Side-chain swaps in a minibinder against a Bacteroidota ABC transporter

This site on an ABC transporter from Bacteroidota posed a mixed chemical problem. An extended strand offered backbone groups for hydrogen bonding, while the neighbouring loops and helices set aromatic rings among acidic side chains. A binder had to cover the greasy surfaces without leaving the polar groups stripped of water and short of partners.

Target sequence: MNIVLENKGVKTDYFYVPPFVLGEGEVVVLFLSNGGYFYDTEMFLKDIFCDTTKRENVIIHKKMTFVEHFKESSFRRTFYPTTVGEYLRKNANLNDPFSKKIYEIEWITSKTKMNSLAGKPRRLLCLYAALSKTKDIVFDLVGVDPKGSDFIFKMVKKAIENGGSAILLDSFPDMKEHASKYIEVEWNKDMLPPVKEFKLNLNKNN

Starting minibinder, 77 residues: MRRVAAPDEETLLDMAQEFLEEVGRDVVLEIKVYPSKSGPVLANVFLEFSPDLTEDEREEIRERFEEMADEVFAEFN

Modelled complex:
């Protein structure tokens, strides 16, 4: 098995990521939604795994690409909204079949505006663009419903099975059975503010 | 259960309140908001239904929640 990344343990004041090895053909899931600074930790880890920031306990054998969420300025959104076609021309390898997979969704065309896409098709587009250029990705499923998350996980697993690799930053617990490896981040609760809990209903204050 | 992203806690709670006002008294939202130093707020939302609701009614309410969560996410991103 060819090794893509070796994590010997990442420890900070806030969390510990237990050791793991990512090999070719594997999807590793890092479960983050068990307590801490969720988004900040995701951004910290993607910089390490994508070799933007060096960490002595993480050995990178093959550079991975973080699959960004689409964002555009308020000015552009108002006056020159980005279309699916424009997004793909900028972010995808148009010679690769993945650059065309979003069009399998019947109502989506190259003129469809990015800001009209719901969570699942919007995330799929970003993933297809990335997969058209590389098979070694770090990604999340923020903004995607559970059914869409299951679809995307299976699509990624199939896309990389013959020579790619993936790290999924966070998941629902039921993905544990389908991941090559499932790693739970250990939070240092003494260093963190508590998770806030709300119980809301109509006509009552909580 | 749904994982929801919003630009801040206030936006998340405003969406939750708007949802409850549309759906009425048949649902309680249990929301667990993770700490954030910067960037979006992420939360787990659980819908607790009145025992009087049928499964069809529950599914309709879930679908409405998913639509509203998608709208917040689309506007944020």

All structures and outcomes here were computed, with no assay behind them.

In the starting model, the binder's second strand paired with the target's strand from Lys196 to Leu200. The following loop lay against target Tyr37, Tyr39 and Asp40, and arginines on the binder's first strand reached target Asp145 and Asp170. Each variant was made from the best design so far, which I call the parent.

The first variant, V28T, L42F and F73Q, was predicted to bind more strongly than the starting design. On the binder's third strand, Leu42 had touched target Phe38 and Tyr39, and the larger phenylalanine also reached Glu42 and Val142. Binder Thr28 kept target Lys199 but let go of Asn201, while Gln73, in the second helix, only grazed the surface its predecessor had covered. The new ring seemed the likeliest source of the gain, though it was not tested alone. All three swaps were carried forward.

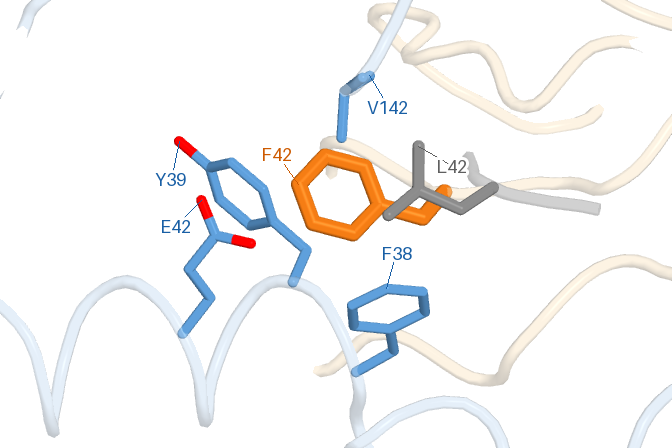
L42F beside target Phe38, Tyr39, Glu42 and Val142, with the old side chain gray, the new one orange and target residues blue. These views use one predicted model apiece and draw its polar contacts as dashes; a bond that most other predictions lack is treated as absent in the text.

With L29A and P40N in place, modelled binding was far weaker than for the parent. Binder Ala29 kept the backbone hydrogen bond to target Leu200, but Asn40 lost the proline's contact with target Tyr39. Proline restrains a loop and alanine is a poor strand former, so either swap may have loosened the binder.

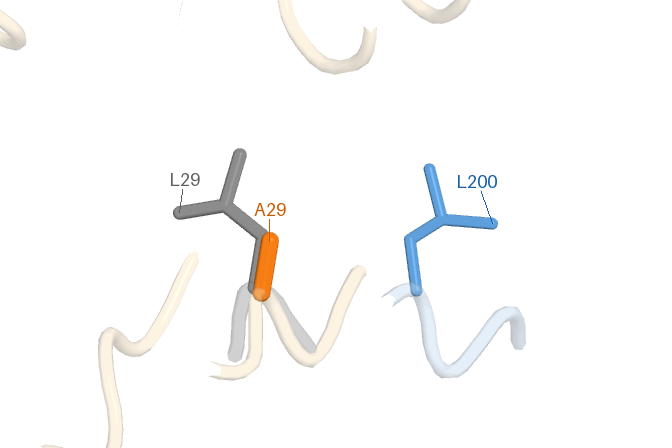
L29A near target Leu200, with the old binder laid onto the new pose.

When S38H and F42L were made, the binder was expected to bind much worse. In the binder's loop, His38 kept the backbone hydrogen bond to target Asp40 but lost the one made by the serine hydroxyl, a compact partner for a carboxylate. Returning binder position 42 to leucine also gave up target Glu42.

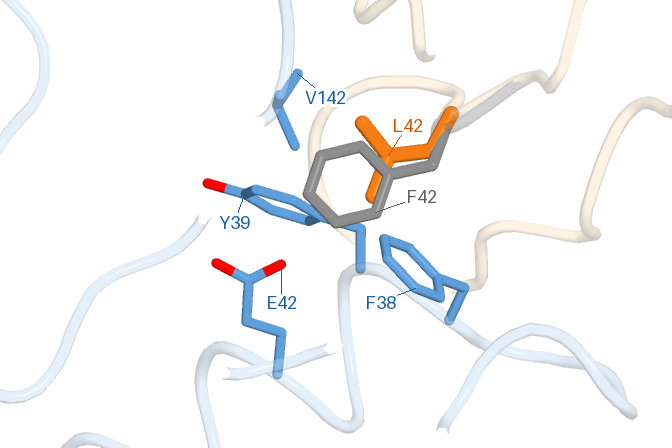
F42L among target Phe38, Tyr39, Glu42 and Val142.

The variant with L13I and P35W was predicted to bind far more weakly than the parent. It could not be placed reliably on the target, so only the old contacts were informative. Binder Leu13, in the first helix, had rested on target Phe198, and binder Pro35 had nestled among target Gly36, Tyr37, Pro193 and Val195. Tryptophan was plausibly too bulky for that corner, although the branched isoleucine could also have disturbed its helix.

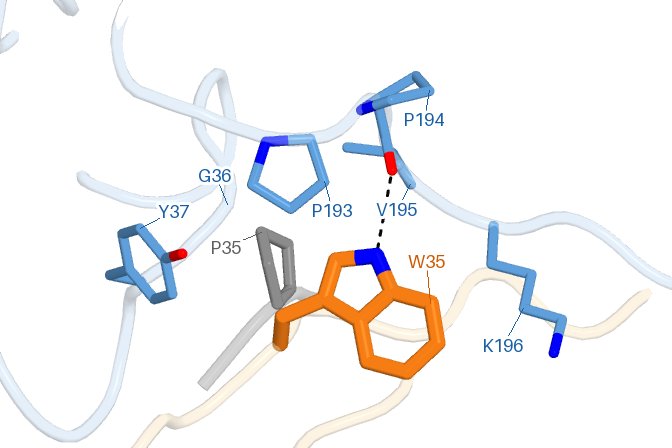
P35W with target Gly36, Tyr37 and Pro193 through Lys196.

With K37E and F42L, computed binding was weaker than the parent's. Binder Glu37 kept its backbone hydrogen bond to target Asp40, but lost the lysine's bond to target Tyr14 and brought a negative charge near that aspartate. Binder Leu42 again fell short of target Glu42. Either could have cost something. Since the same reversion had fared far worse alongside S38H, the loop apparently tolerated Glu37 better than His38.

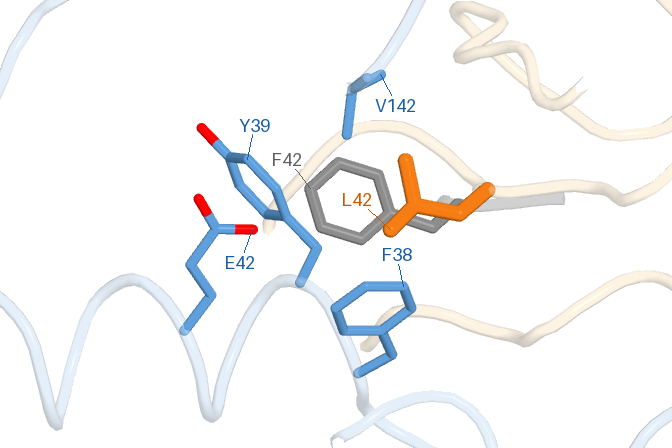
F42L against target Phe38, Tyr39, Glu42 and Val142.

Making D26Y and Y34H gave a much worse predicted binder. Binder loop position 26 had no lasting contact with the target before or after. On the second strand, Tyr34 had lain across target Ser33, Gly35, Phe38 and Val195 and hydrogen bonded to the Ser33 backbone. Histidine retained only the packing against Ser33 and Phe38, suggesting that a smaller, more polar ring covered this patch poorly.

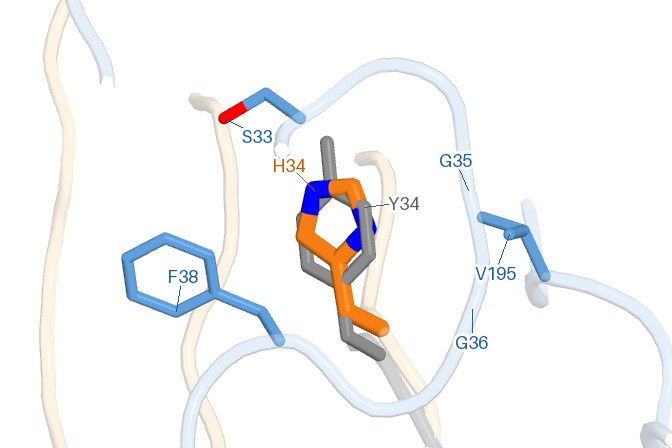
Y34H beside target Ser33, Gly35, Phe38 and Val195.

The combination of E30R, Y34K and F42E bound far more weakly than the parent in the prediction, and yielded no trustworthy arrangement of the complex. Binder Glu30 had only brushed the target strand, whereas Tyr34 and Phe42 had both leaned on target Phe38. Replacing those rings with charges probably removed useful packing, and the binder's new glutamate may also have been repelled by the target's own Glu42.

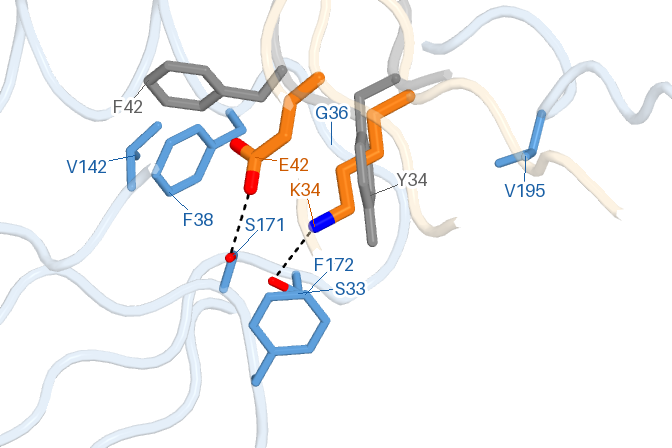
Y34K and F42E with target Ser33, Phe38, Val142, Phe172 and Val195.

With V4F and L13V in place, predicted binding was weaker than for the parent. Binder position 4, on the first strand, hardly reached target Val142 and Gly143 even as phenylalanine. Binder Val13 still touched target Phe198, but nearby Glu9 lost its contact with that ring, so the shorter side chain may have shifted the first helix. New salt bridges to target Lys147 and Lys199 did not rescue the variant.

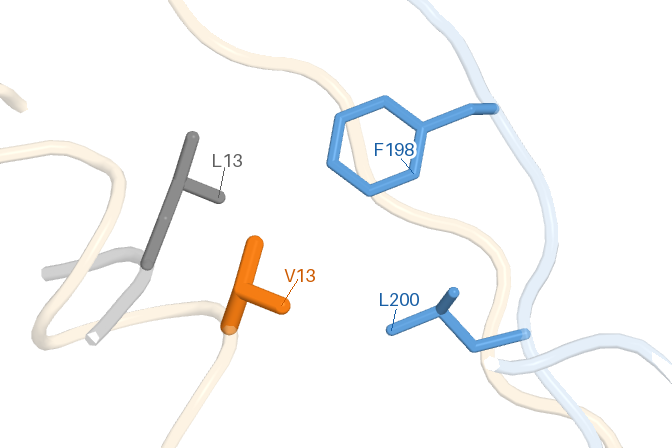
L13V near target Phe198 and Leu200.

Once R2H, R3H and F76V were made, the binder was expected to bind far worse. Binder Arg2 had hydrogen bonded to the backbone of target Gly143 and lain against Asp145, and histidine did neither. Binder His3 touched target Ser171 and Phe172 but lost the arginine's hydrogen bonds and its salt bridge to Asp170. Short and mostly neutral, histidine seemed a poor substitute at this acidic patch. Near the binder's C terminus, Val76 also lost target Tyr39.

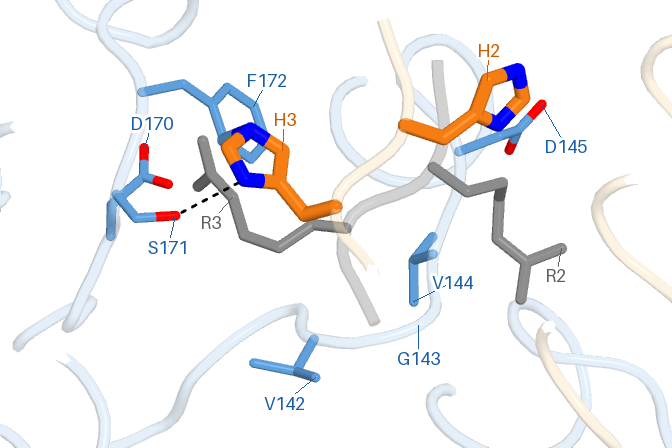
R2H and R3H with target Gly143, Asp145, Asp170, Ser171 and Phe172.

The I31Y and Y34Q variant was predicted to bind far more weakly than the parent, with no dependable pose to inspect. Binder Ile31 had sat in the middle of the paired strand, its backbone bonded to target Phe198. A tyrosine there might have crowded the pairing, while glutamine at binder position 34 removed a flat packing surface.

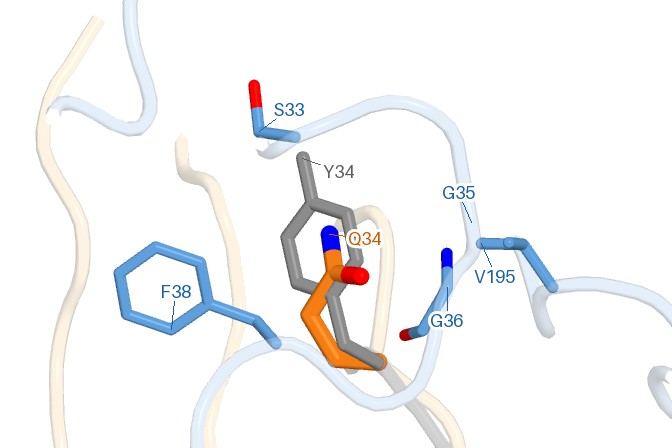
Y34Q beside target Ser33, Gly35, Phe38 and Val195.

With A5Y and F76W, modelled binding was stronger than for the parent. On the binder's first strand, Ala5 had scarcely reached target Val142. Tyrosine packed against target Phe38, Tyr39 and Val142 and hydrogen bonded to Glu42, a sensible match for a greasy patch with an acidic edge. Binder Trp76 left target Tyr39 for His69 and Lys71, adding a backbone hydrogen bond to the latter. Binder Arg3 gave up target Ser33 and Phe38 along the way. Either swap could have supplied the gain, and both entered the parent.

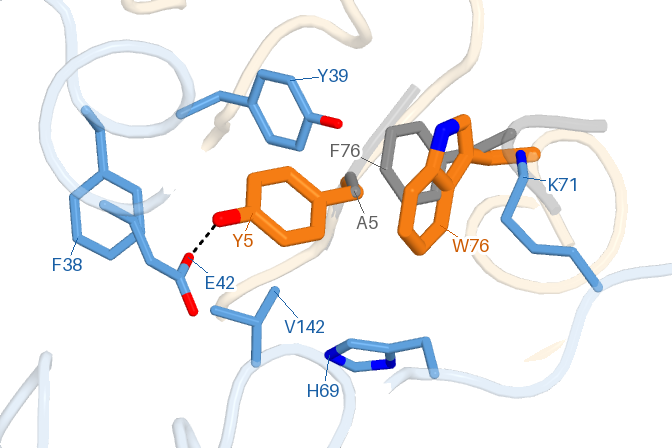
A5Y and F76W with target Phe38, Tyr39, Glu42, His69, Lys71 and Val142.

When E9Q, V33M and A74L were made, the binder was expected to bind about equally well. Binder Gln9 replaced the salt bridge to target Lys196 with a hydrogen bond and lost Phe198. Binder Met33 preserved the valine's strand contacts, and Leu74, in the second helix, picked up target Arg122. The changes were either minor or offsetting, and the parent was retained.

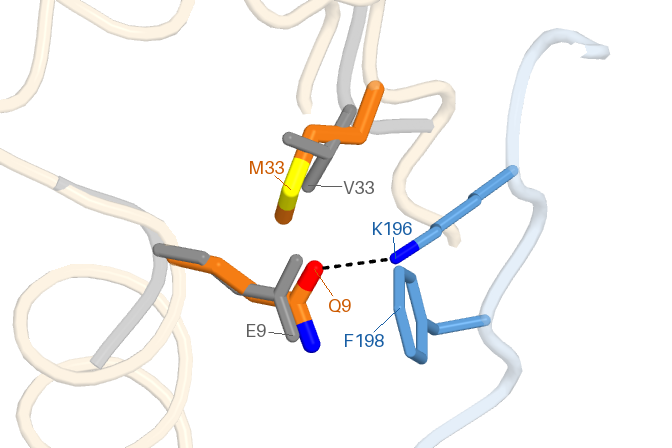
V33M and E9Q near target Lys196 and Phe198.

The variant carrying Y34F and K37E was predicted to bind more strongly than the parent. By this stage binder Tyr34 no longer hydrogen bonded to target Ser33, so its hydroxyl may have been dispensable. Phenylalanine kept target Gly35 and Val195 and added packing against Ser33. Binder Glu37 once more lost target Tyr14 and sat near the like charge of Asp40, so its contacts did not explain a gain. I suspected the phenylalanine, but no variant isolated it, and both swaps went forward.

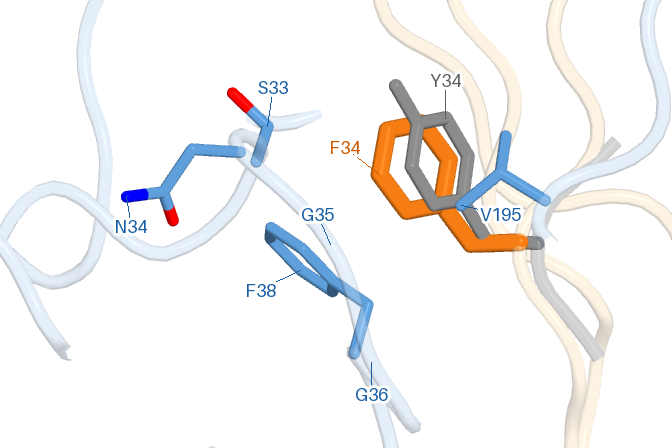
Y34F with target Ser33 through Gly36, Phe38 and Val195.

With E9A and F34T in place, computed binding was weaker than for the new parent. Binder Ala9 lost both the salt bridge to target Lys196 and the contact with Phe198. Binder Thr34 merely skimmed the patch the ring had covered, and its neighbour Pro35 came away from target Gly36 and Val195. Both new side chains were probably too short for these positions.

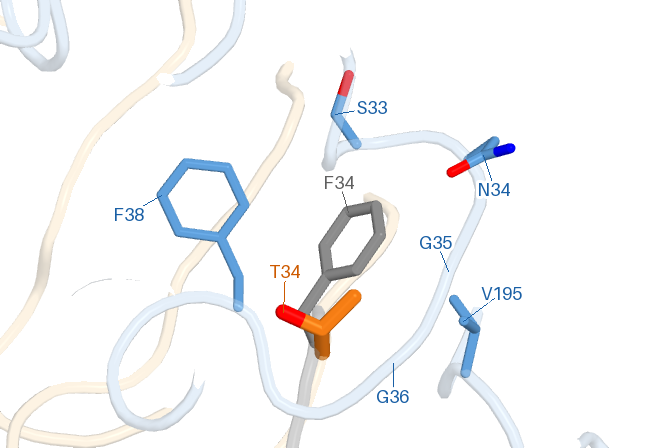
F34T with target Ser33 through Gly36, Phe38 and Val195.

Introducing R2M, R3V and S36T made predicted binding much worse. Binder Met2 lay along target Gly143 to Asp145 without the arginine's hydrogen bond, and binder Val3 kept its backbone pairing but could not form the salt bridge to target Asp170. Binder Tyr5 also lost target Phe38, Tyr39 and Glu42. A new hydrogen bond from binder Thr36 to target Asp40 was not enough, and nonpolar contact apparently could not replace the arginines' polar interactions.

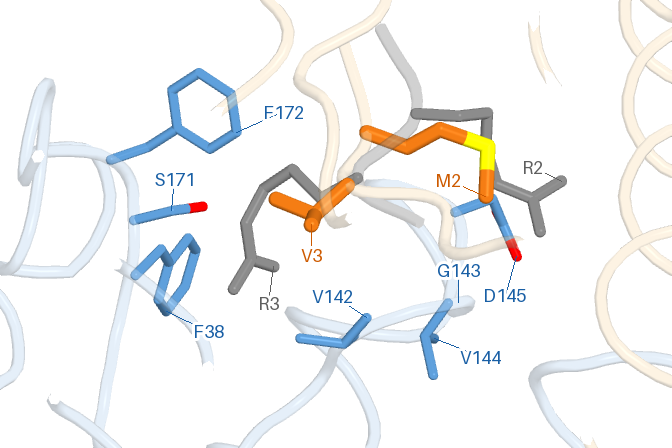
R2M and R3V with target Phe38, Val142 through Asp145, Ser171 and Phe172.

The R25K and L29V variant was modelled as binding far more weakly than the parent. Binder Lys25, in a loop, lost a backbone hydrogen bond to target Lys204, while Val29 stayed paired with target Leu200. Elsewhere, binder Arg2 lost its hydrogen bond to target Gly143 and its contact with Asp145. The local contacts did not readily explain so large a drop from such conservative swaps.

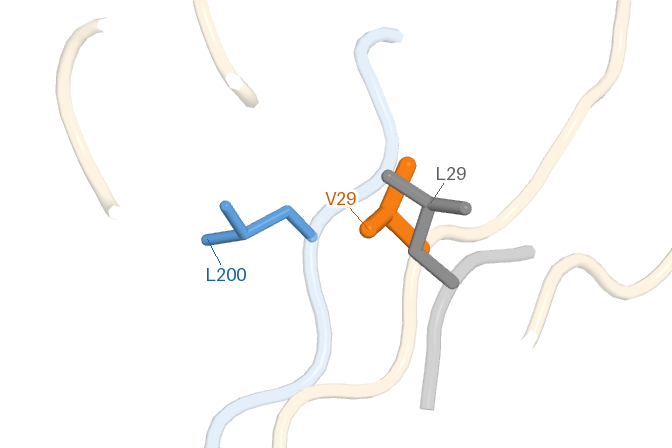
L29V next to target Leu200.

With M1L, F42Y and Q73S, expected binding was far weaker than the parent's. Binder Leu1 lost target Phe172, and binder Ser73 lost target Gly143. Binder Tyr42 kept target Phe38 but not Ser33 or Val142, perhaps because its hydroxyl was awkward to bury. Every swap shed contact, so none could be singled out.

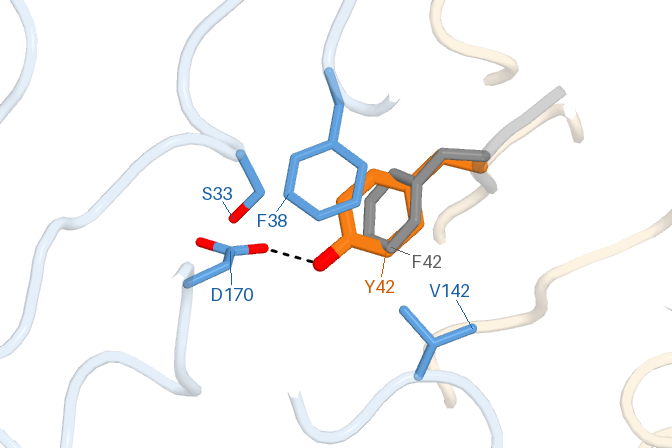
F42Y among target Ser33, Phe38, Val142 and Asp170.

When R2H and Y5L were made, the binder was predicted to bind much worse. Binder His2 again failed to engage the target. Binder Leu5 still touched target Tyr39 and Val142, but lost Phe38 and the hydrogen bond to Glu42, consistent with a position that used both the ring and the hydroxyl of tyrosine.

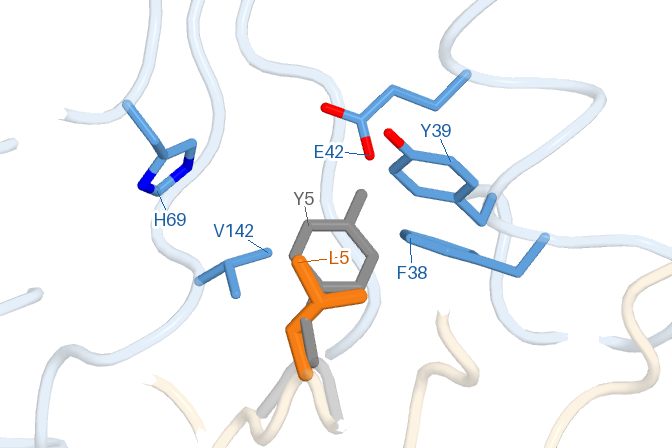
Y5L with target Phe38, Tyr39, Glu42, His69 and Val142.

The best design overall carried A5Y, V28T, Y34F, K37E, L42F, F73Q and F76W. It was predicted to bind far better than the start, with a confidently modelled interface.

Final sequence: MRRVYAPDEETLLDMAQEFLEEVGRDVTLEIKVFPSESGPVFANVFLEFSPDLTEDEREEIRERFEEMADEVQAEWN

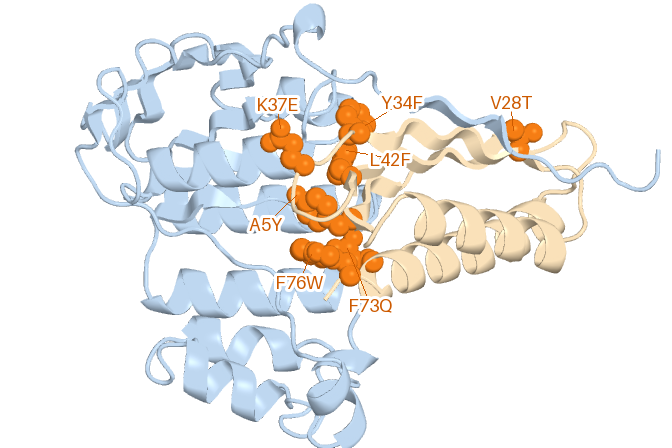
The whole final complex, with the target pale blue, the binder pale orange and the side chains that differ from the start as orange spheres.

The predictions favored a binder that paired its backbone at positions 29, 31 and 33 with the target strand, supported by Leu13 against target Phe198 and a polar partner at binder position 9 for target Lys196. Around target Phe38, Val142 and Val195 they favored aromatic side chains, with tyrosine at binder position 5 and phenylalanine at 34 and 42. They also favored binder Arg2 and Arg3 facing target Asp145 and Asp170, binder Trp76 against target His69 and Lys71, and a binder loop that retained Pro35, Ser38 and Pro40.

Because the swaps came in groups, these preferences remained inferences, and Thr28, Glu37 and Gln73 in the binder may simply have been passengers. The predictions argued against replacing the binder's N-terminal arginines, putting small or polar side chains at 34, departing from phenylalanine at 42, shortening Leu13 or Leu29, and forcing bulk into the loop at 35 or 38.